The target is a cystatin domain-containing protein from Streptomyces sp. GS7, or possibly one domain of it, and the binder is a nanobody.

Target sequence: MAATYFGLKESSKRAGRTNFLGLAEIEKAETRTVAGTMYYIQVKAGESSCKVAEEANWTPEGCGATDPANAKSCTMRVVHRAWQTAAPYELMGGTCKEL

Starting nanobody: QVQLVESGGGLVQAGGSLRLSCAASGRTSRINTMGWFRQAQGKEREFVATINLIGGGTYYTNSVKGRFTISRDDATNTVYLQMNSLKPEDTAIYYCAAARWEIFEDPPSEEYFDYWGQGTQVTVSS

Folding the sequences together gives this model.
Amino acid sequence: MAATYFGLKESSKRAGRTNFLGLAEIEKAETRTVAGTMYYIQVKAGESSCKVAEEANWTPEGCGATDPANAKSCTMRVVHRAWQTAAPYELMGGTCKEL
Amino acid sequence: QVQLVESGGGLVQAGGSLRLSCAASGRTSRINTMGWFRQAQGKEREFVATINLIGGGTYYTNSVKGRFTISRDDATNTVYLQMNSLKPEDTAIYYCAAARWEIFEDPPSEEYFDYWGQGTQVTVSS
Repeated sequence: MAATYFGLKESSKRAGRTNFLGLAEIEKAETRTVAGTMYYIQVKAGESSCKVAEEANWTPEGCGATDPANAKSCTMRVVHRAWQTAAPYELMGGTCKEL
Repeated sequence: QVQLVESGGGLVQAGGSLRLSCAASGRTSRINTMGWFRQAQGKEREFVATINLIGGGTYYTNSVKGRFTISRDDATNTVYLQMNSLKPEDTAIYYCAAARWEIFEDPPSEEYFDYWGQGTQVTVSS
């Protein structure tokens, strides 16, 4: 899901992480119509092997959590505005907490 | 438990600078965010700045962007707020706060912060 991957990548950048947070499990995802589509996403996520500085190499298949048993619980709110072709997604907020 | 101790407040003329410090002690291994809030007399407490202790990412309220800098010293578990170009509107009690959460909200809600210092007064005269 593009909103989930965007949210994890953007939260990793906001946190200043060296490696992207990678998806371990989607726990919940809901949507609401606003000016666009608001995604309310709850996941388990953990450190991936993919570096933020090398984002061009990022893939959903290669950049998952390397240790899913030690994943964090994360919530994210991501808006999708299909008419903004250059930057259609925006991370509106969220948190991550261990177990 | 975690204890937060602020220092560095005081009286300064407009245009001046102050550096606030917040030393964290106790069970700090689960603290993921530290930051500063402030409360002017007769107003609600407001967010000033946060730093993510995992990766060092920082956030600022709009009124302090470009004037205030939050930073950290991992060796001493100390967070700093460098306040430059101070204005009378910056007069407030400044509180250090710490959270077990990585926080990406803008502005971050006070509800995420588990630990608070006693506050330090900053007074900016014209």

The site comprised a helix and adjoining loop (target Ser11 to Arg17), strand residue Arg77, and the last strand and tail (Leu91 to Leu99). Nanobody residues are numbered sequentially along the chain. All structures and effects come from computational prediction, and real binding may differ. Each mutant was compared with the template, the best design up to that point.

## Mutant 1

N52F+I103L+F104L altered binder Asn52, which lay against target Ala15; Ile103, which grazed Gly94 and Thr95; and Phe104, wedged between helix and strand. Predicted affinity was much lower. The complex could not be modelled reliably, leaving the cause unresolved.

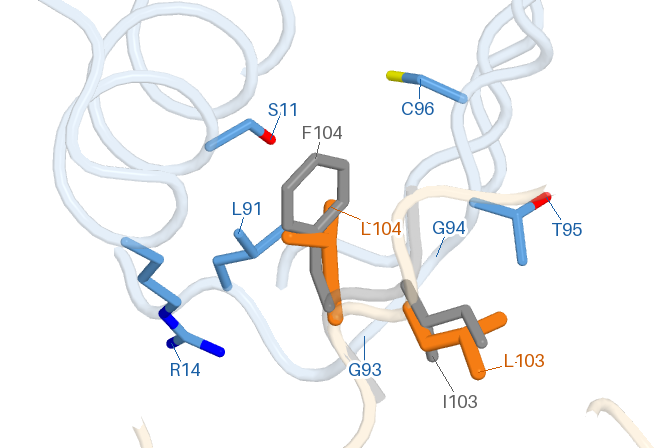
F104L and I103L near target Ser11, Arg14 and Gly93 to Cys96, with old side chains gray, new ones orange and target residues blue. Here and below, any dashes link polar atoms that lie close in one sampled model; the discussion ignores those that don't recur across predictions.

## Mutant 2

G55S+G56R+G57S replaced the CDR2 glycines, each hydrogen-bonded backbone to backbone with target Ala15. The swaps were expected to hurt badly, and no dependable binding mode emerged. This close approach may have required glycine's small size or flexibility.

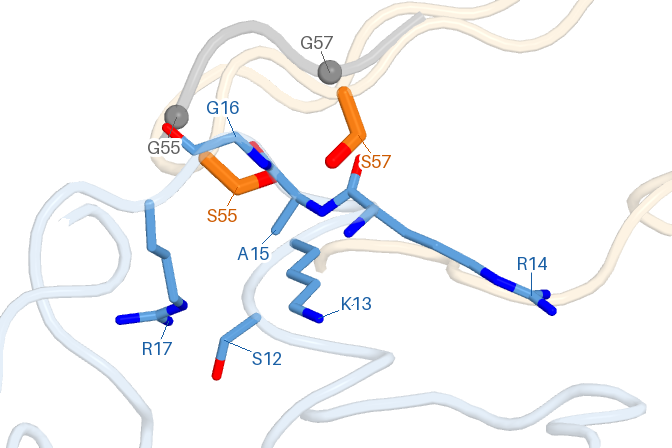
G55S and G57S, overlaid on the template's pose, near target Ser12 to Arg17.

## Mutant 3

G55V+G57N+Y59F changed two of those glycines and binder Tyr59, which rested on target Arg14. The mutant was predicted to bind far worse. Its placement was uncertain, though branched valine may have crowded the turn.

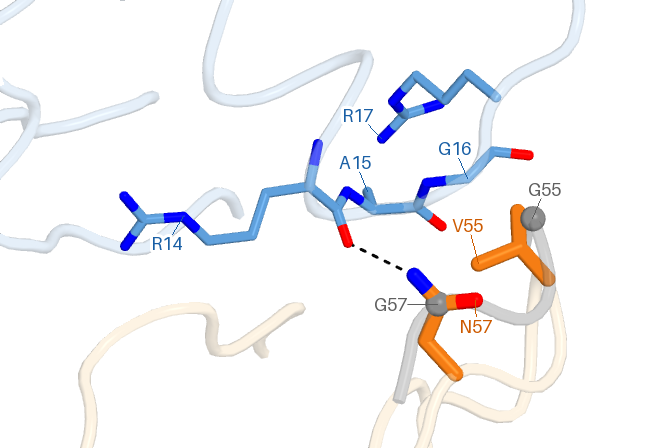
G55V and G57N near target Arg14 to Arg17.

## Mutant 4

In N32R+R100N+W101R, binder Asn32 had lacked a steady contact, Arg100 had sat near the like-charged target Lys97, and Trp101 had covered Thr95 and Lys97. Predicted affinity was higher, and this became the template. Arg32 formed a salt bridge with target Glu98, while Asn100 removed a repulsion. Both plausibly contributed, although Arg101, which kept tryptophan's contacts, brought its own positive charge near Lys97.

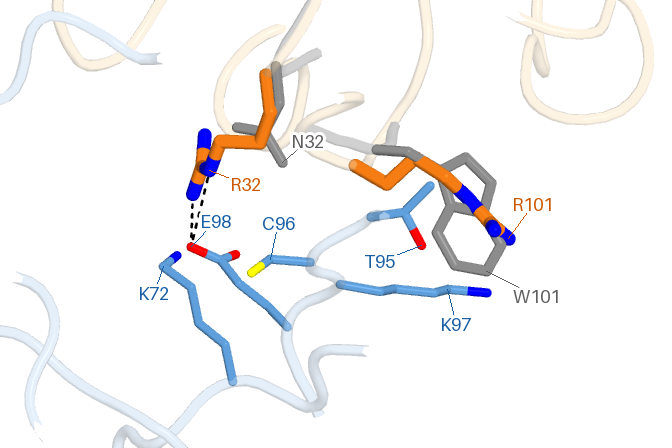
W101R and N32R near target Lys72 and Thr95 to Glu98.

## Mutant 5

I54F+G57L+E105Q altered binder Ile54, against target Arg17; Gly57, bonded to Ala15; and Glu105, which paired with Arg77 and hydrogen-bonded to the Gly94 backbone. The combination was expected to hurt. Phe54 still met Arg17 and Leu57 leaned on Arg14, but Gln105 only brushed its partners. Losing the salt bridge and CDR2 backbone bonds to Ala15 was a likely cost.

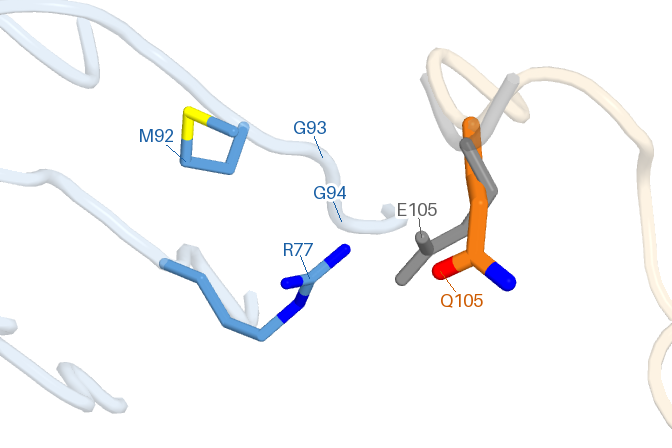
E105Q near target Arg77 and Met92 to Gly94.

## Mutant 6

E102A shortened a binder residue that formed a salt bridge with target Arg17 and both packed and bonded with Cys96. This single swap was expected to help and was carried forward. Ala102 kept the backbone bond to Cys96, while binder Arg32 traded its salt bridge for a backbone-directed bond to Glu98 and packing on Glu98 and Leu99. A small side chain perhaps let the loops settle better.

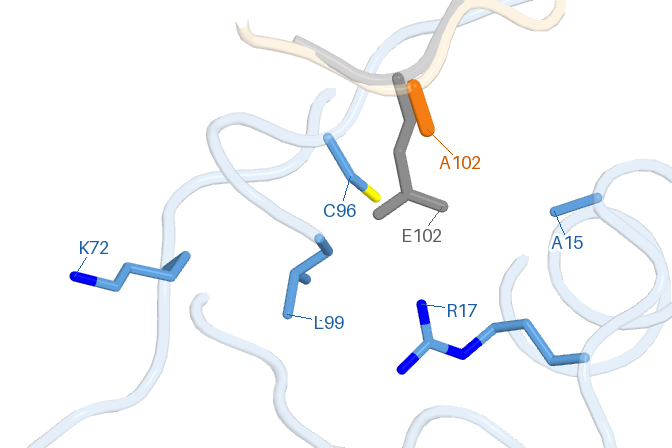
E102A near target Ala15, Arg17, Lys72, Cys96 and Leu99.

## Mutant 7

R32E+F104Y reversed the charge of binder Arg32, beside target Glu98 and Leu99, and added a hydroxyl to Phe104, between helix and strand. Predicted affinity fell sharply. Tyr104 gained hydrogen bonds to the target's Thr75 and Thr95 backbone, and Glu32 paired with Lys72. However, Glu32 also approached Glu98, which lost its bonds to binder Arg30 and Asn100. Repulsion there may have outweighed the gains.

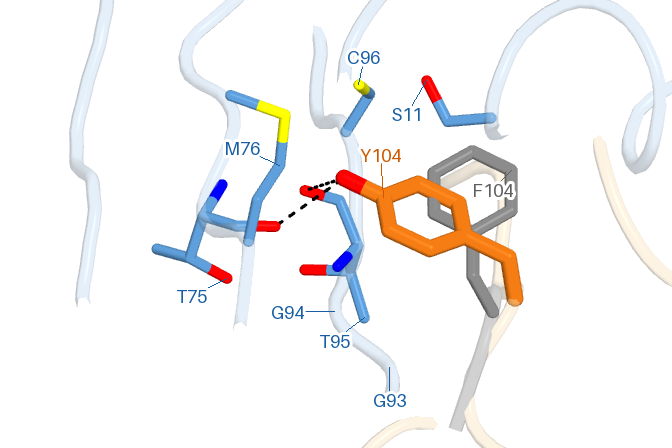
F104Y near target Ser11, Thr75, Met76 and Gly93 to Cys96.

## Mutant 8

G55A+R101K+I103A changed binder Gly55, now only skimming target Ala15 to Arg17, and Arg101 and Ile103, both resting on Thr95. The mutant was predicted to bind much worse and could not be placed reliably. Reduced cover of Thr95 and a stiffer CDR2 turn were both possible causes.

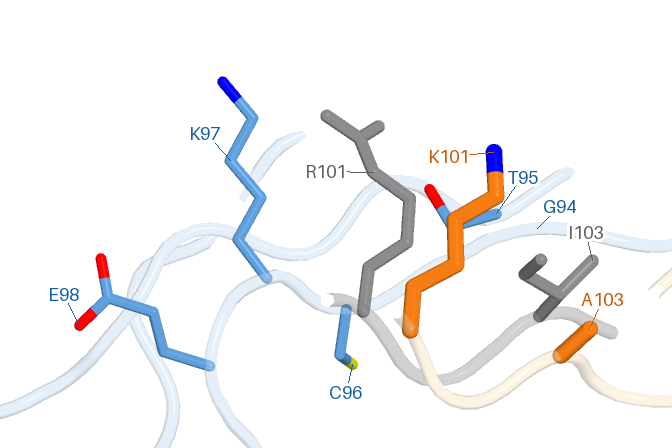
R101K and I103A near target Gly94 to Glu98.

## Mutant 9

G55S+G56R+G57S was repeated on the newer template, where binder Gly55 lay loosely against the target and Gly56 and Gly57 still bonded to Ala15. Predicted affinity was lower. Ser55 bonded to the target's Arg14 backbone, but Arg56 found no steady partner and Ser57 only grazed Arg14. The missing Ala15 bonds probably mattered.

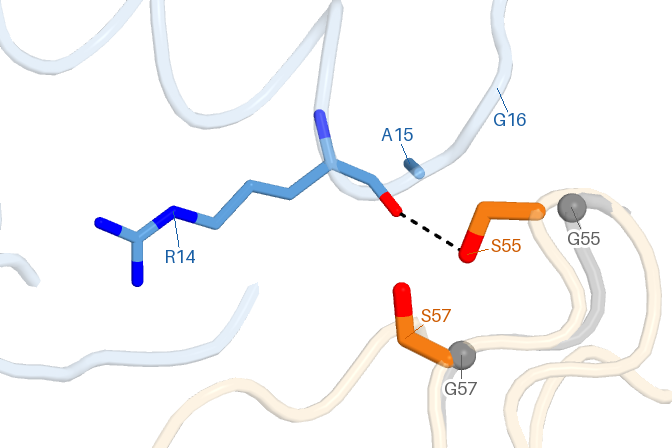
G55S and G57S near target Arg14 to Gly16, with the template overlaid on the new pose.

## Mutant 10

L53R+G57S altered binder Leu53, which had no steady contact, and Gly57, bonded to target Ala15. The pair was predicted to bind better and became the template. Ser57 packed against target Arg14 and bonded to its backbone, Arg53 came lightly alongside Glu98, and binder Arg32 reached Ala15. Serine at 57 thus seemed acceptable, at least with Arg53 present and Gly55 and Gly56 intact.

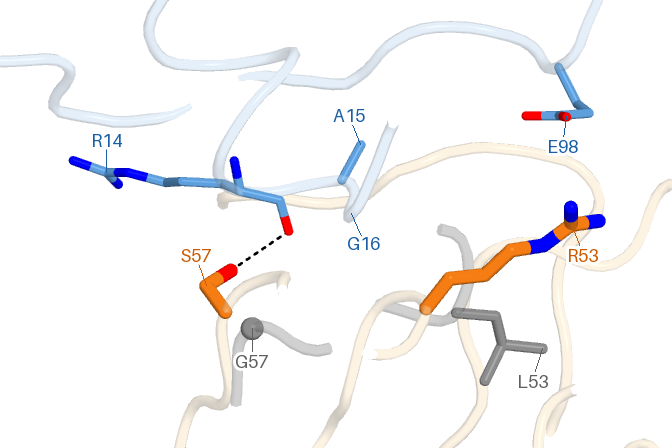
G57S and L53R near target Arg14 to Gly16 and Glu98, with the template overlaid on the new pose.

## Mutant 11

I103V+S109N+Y112F changed binder Ile103 and Tyr112, both against target Thr95, and Ser109, which had no steady contact. These conservative swaps were expected to hurt greatly, and no credible complex resulted. The contacts offered little explanation, although Ile103 had also been replaced in mutants 1 and 8.

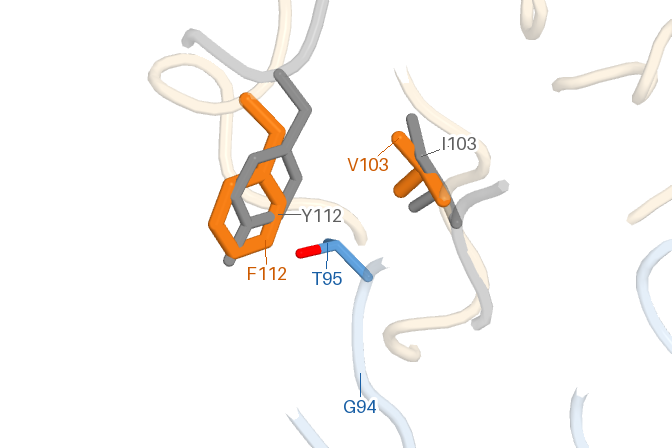
I103V and Y112F near target Gly94 and Thr95.

## Mutant 12

G55I+S57P+A102P replaced binder Gly55, skimming target Lys13 and Gly16, and Ser57 and Ala102, backbone partners of Arg14 and Cys96 respectively. Predicted affinity was far lower, with no trustworthy pose. Proline lacks an amide hydrogen and restricts the chain, so it may have disrupted either pairing.

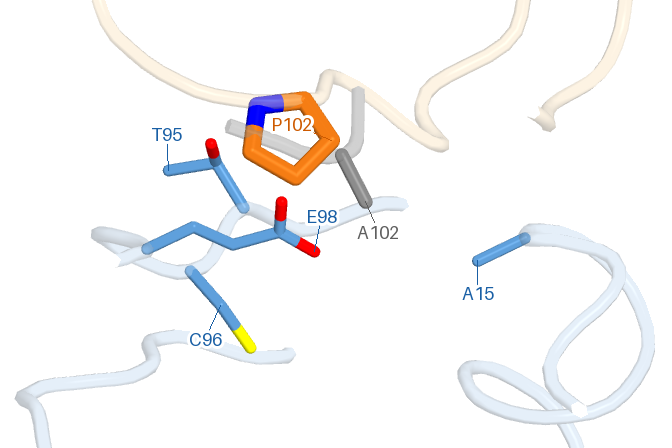
A102P near target Ala15, Thr95, Cys96 and Glu98.

## Mutant 13

N52Y+G56P+N100D altered binder Asn52, hydrogen-bonded to the target's Arg14 backbone; Gly56, lightly touching the helix end; and Asn100, backbone-paired with Glu98. The mutant was predicted to bind worse. Tyr52 lost the Arg14 bond, Pro56 met Gly16, and Asp100 kept its pairing. The lost bond, or an acid beside Glu98, could have been responsible.

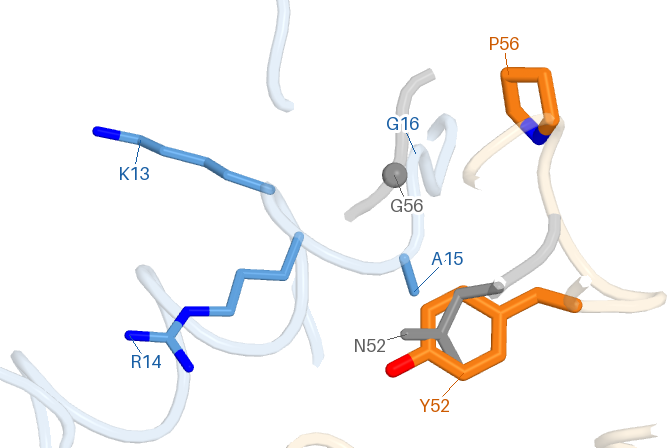
N52Y and G56P near target Lys13 to Gly16.

## Mutant 14

N100R+A102Y+Y112D changed binder Asn100, paired with target Glu98; Ala102, against Ala15 and Cys96; and Tyr112, on Thr95. A large drop in affinity was predicted, and the pose was unresolved. Crowding at 102, renewed repulsion from target Lys97 and loss of the ring on Thr95 were all plausible.

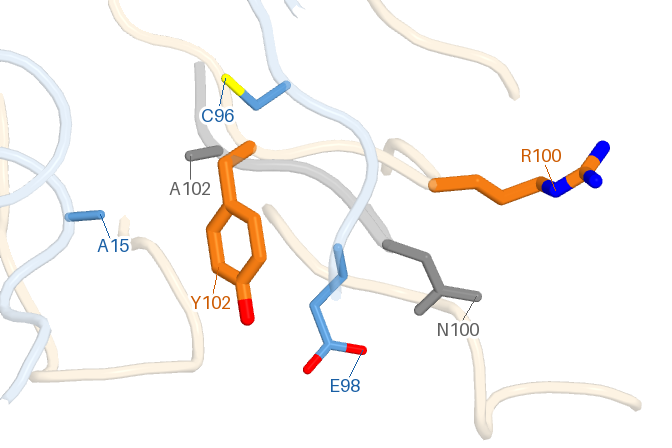
A102Y and N100R near target Ala15, Cys96 and Glu98.

## Mutant 15

R32F+R53H+I54S replaced binder Arg32, which bonded to target Ala15 and Glu98, along with Arg53 and Ile54, both only brushing the target near Gly16. The swaps were expected to hurt. Phe32 preserved the packing but not the polar bonds, His53 gained a backbone bond to Ala15, and CDR2 loosened on Arg14. Less positive charge near Glu98 probably contributed.

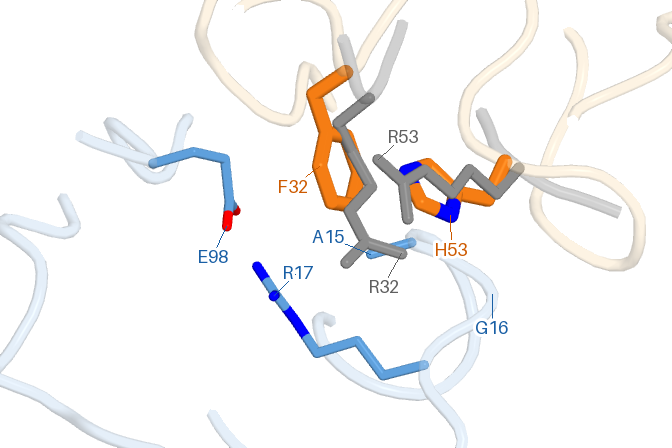
R32F and R53H near target Ala15 to Arg17 and Glu98.

## Mutant 16

G56R+R101L+A102Y altered binder Gly56, at the target's helix end; Arg101, hydrogen-bonded to Thr95; and Ala102, against Ala15 and Cys96. Predicted affinity was much lower. Arg56 had no steady partner, Leu101 packed without the hydrogen bond, and Tyr102 kept only its backbone bond. Binder Arg32 lost its hold on Ala15, perhaps displaced by the added bulk.

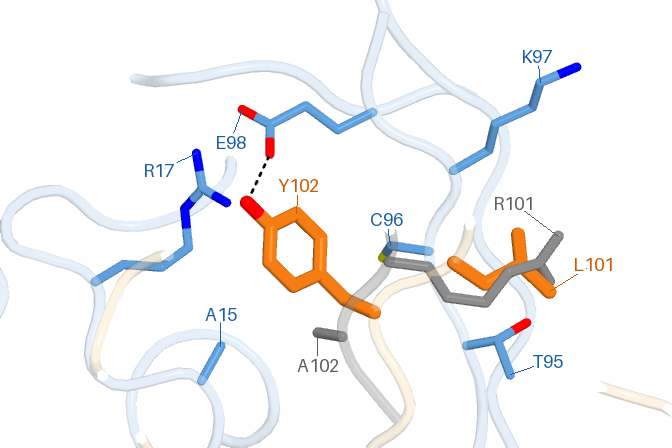
A102Y and R101L near target Ala15, Arg17 and Thr95 to Glu98.

## Mutant 17

I54R+P107D+Y112F changed binder Ile54, grazing target Gly16; Pro107, without a steady contact; and Tyr112, on Thr95. The mutant was predicted to bind better and was kept. Contacts at these positions were essentially unchanged and did not explain the gain. Phe112 appeared tolerable, casting suspicion on the other swaps in mutant 11.

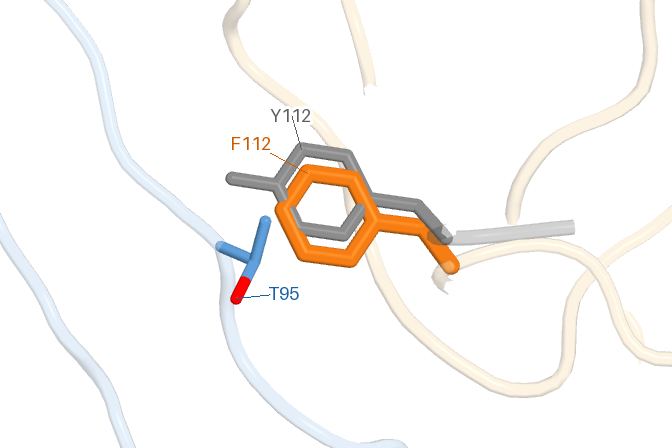
Y112F beside target Thr95.

## Final design and target preferences

Mutant 17 was the best overall, with a confidently modelled interface and much higher predicted affinity than the start. It carried N32R+L53R+I54R+G57S+R100N+W101R+E102A+P107D+Y112F.

Final sequence: QVQLVESGGGLVQAGGSLRLSCAASGRTSRIRTMGWFRQAQGKEREFVATINRRGGSTYYTNSVKGRFTISRDDATNTVYLQMNSLKPEDTAIYYCAAANRAIFEDDPSEEFFDYWGQGTQVTVSS

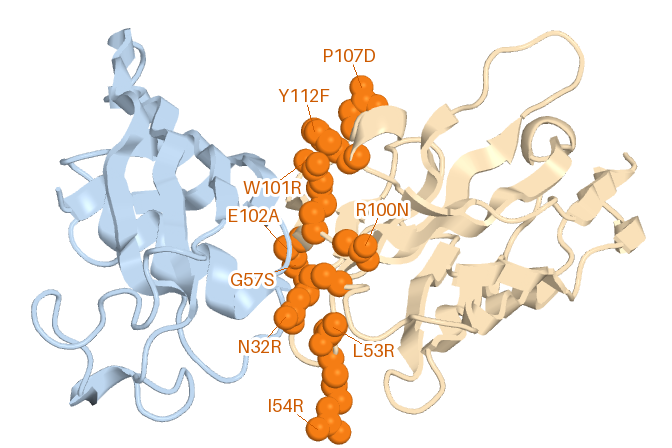
The final complex, with the target pale blue, the binder pale orange and side chains differing from the start as orange spheres.

The predictions favored a CDR3 running along the target's last strand, with binder positions 100, 102 and 104 backbone-bonded to Glu98, Cys96 and Gly94. The preferred side chains were neutral Asn100, small Ala102, aromatic Phe104 between helix and strand, and acidic Glu105 facing target Arg77. Binder Arg101, Ile103 and an aromatic ring at 112 covered target Thr95.

At the target's tail, the predictions favored positive charge, with binder Arg32 and Arg53 pairing with Glu98 and Arg30 bonding to the backbone. At the helix end, they favored a compact CDR2 retaining Gly55 and Gly56, with Asn52, Ser57 and Tyr59 hydrogen-bonded to target Arg14.

Designs were predicted to fare worse with acids at binder positions 32 or 100, rings at 52, proline at 56, 57 or 102, tyrosine at 102, or any tested replacement of Gly55, Gly56, Ile103 or Phe104. Only E102A was tested alone, so the other preferences remained inferences from combined swaps.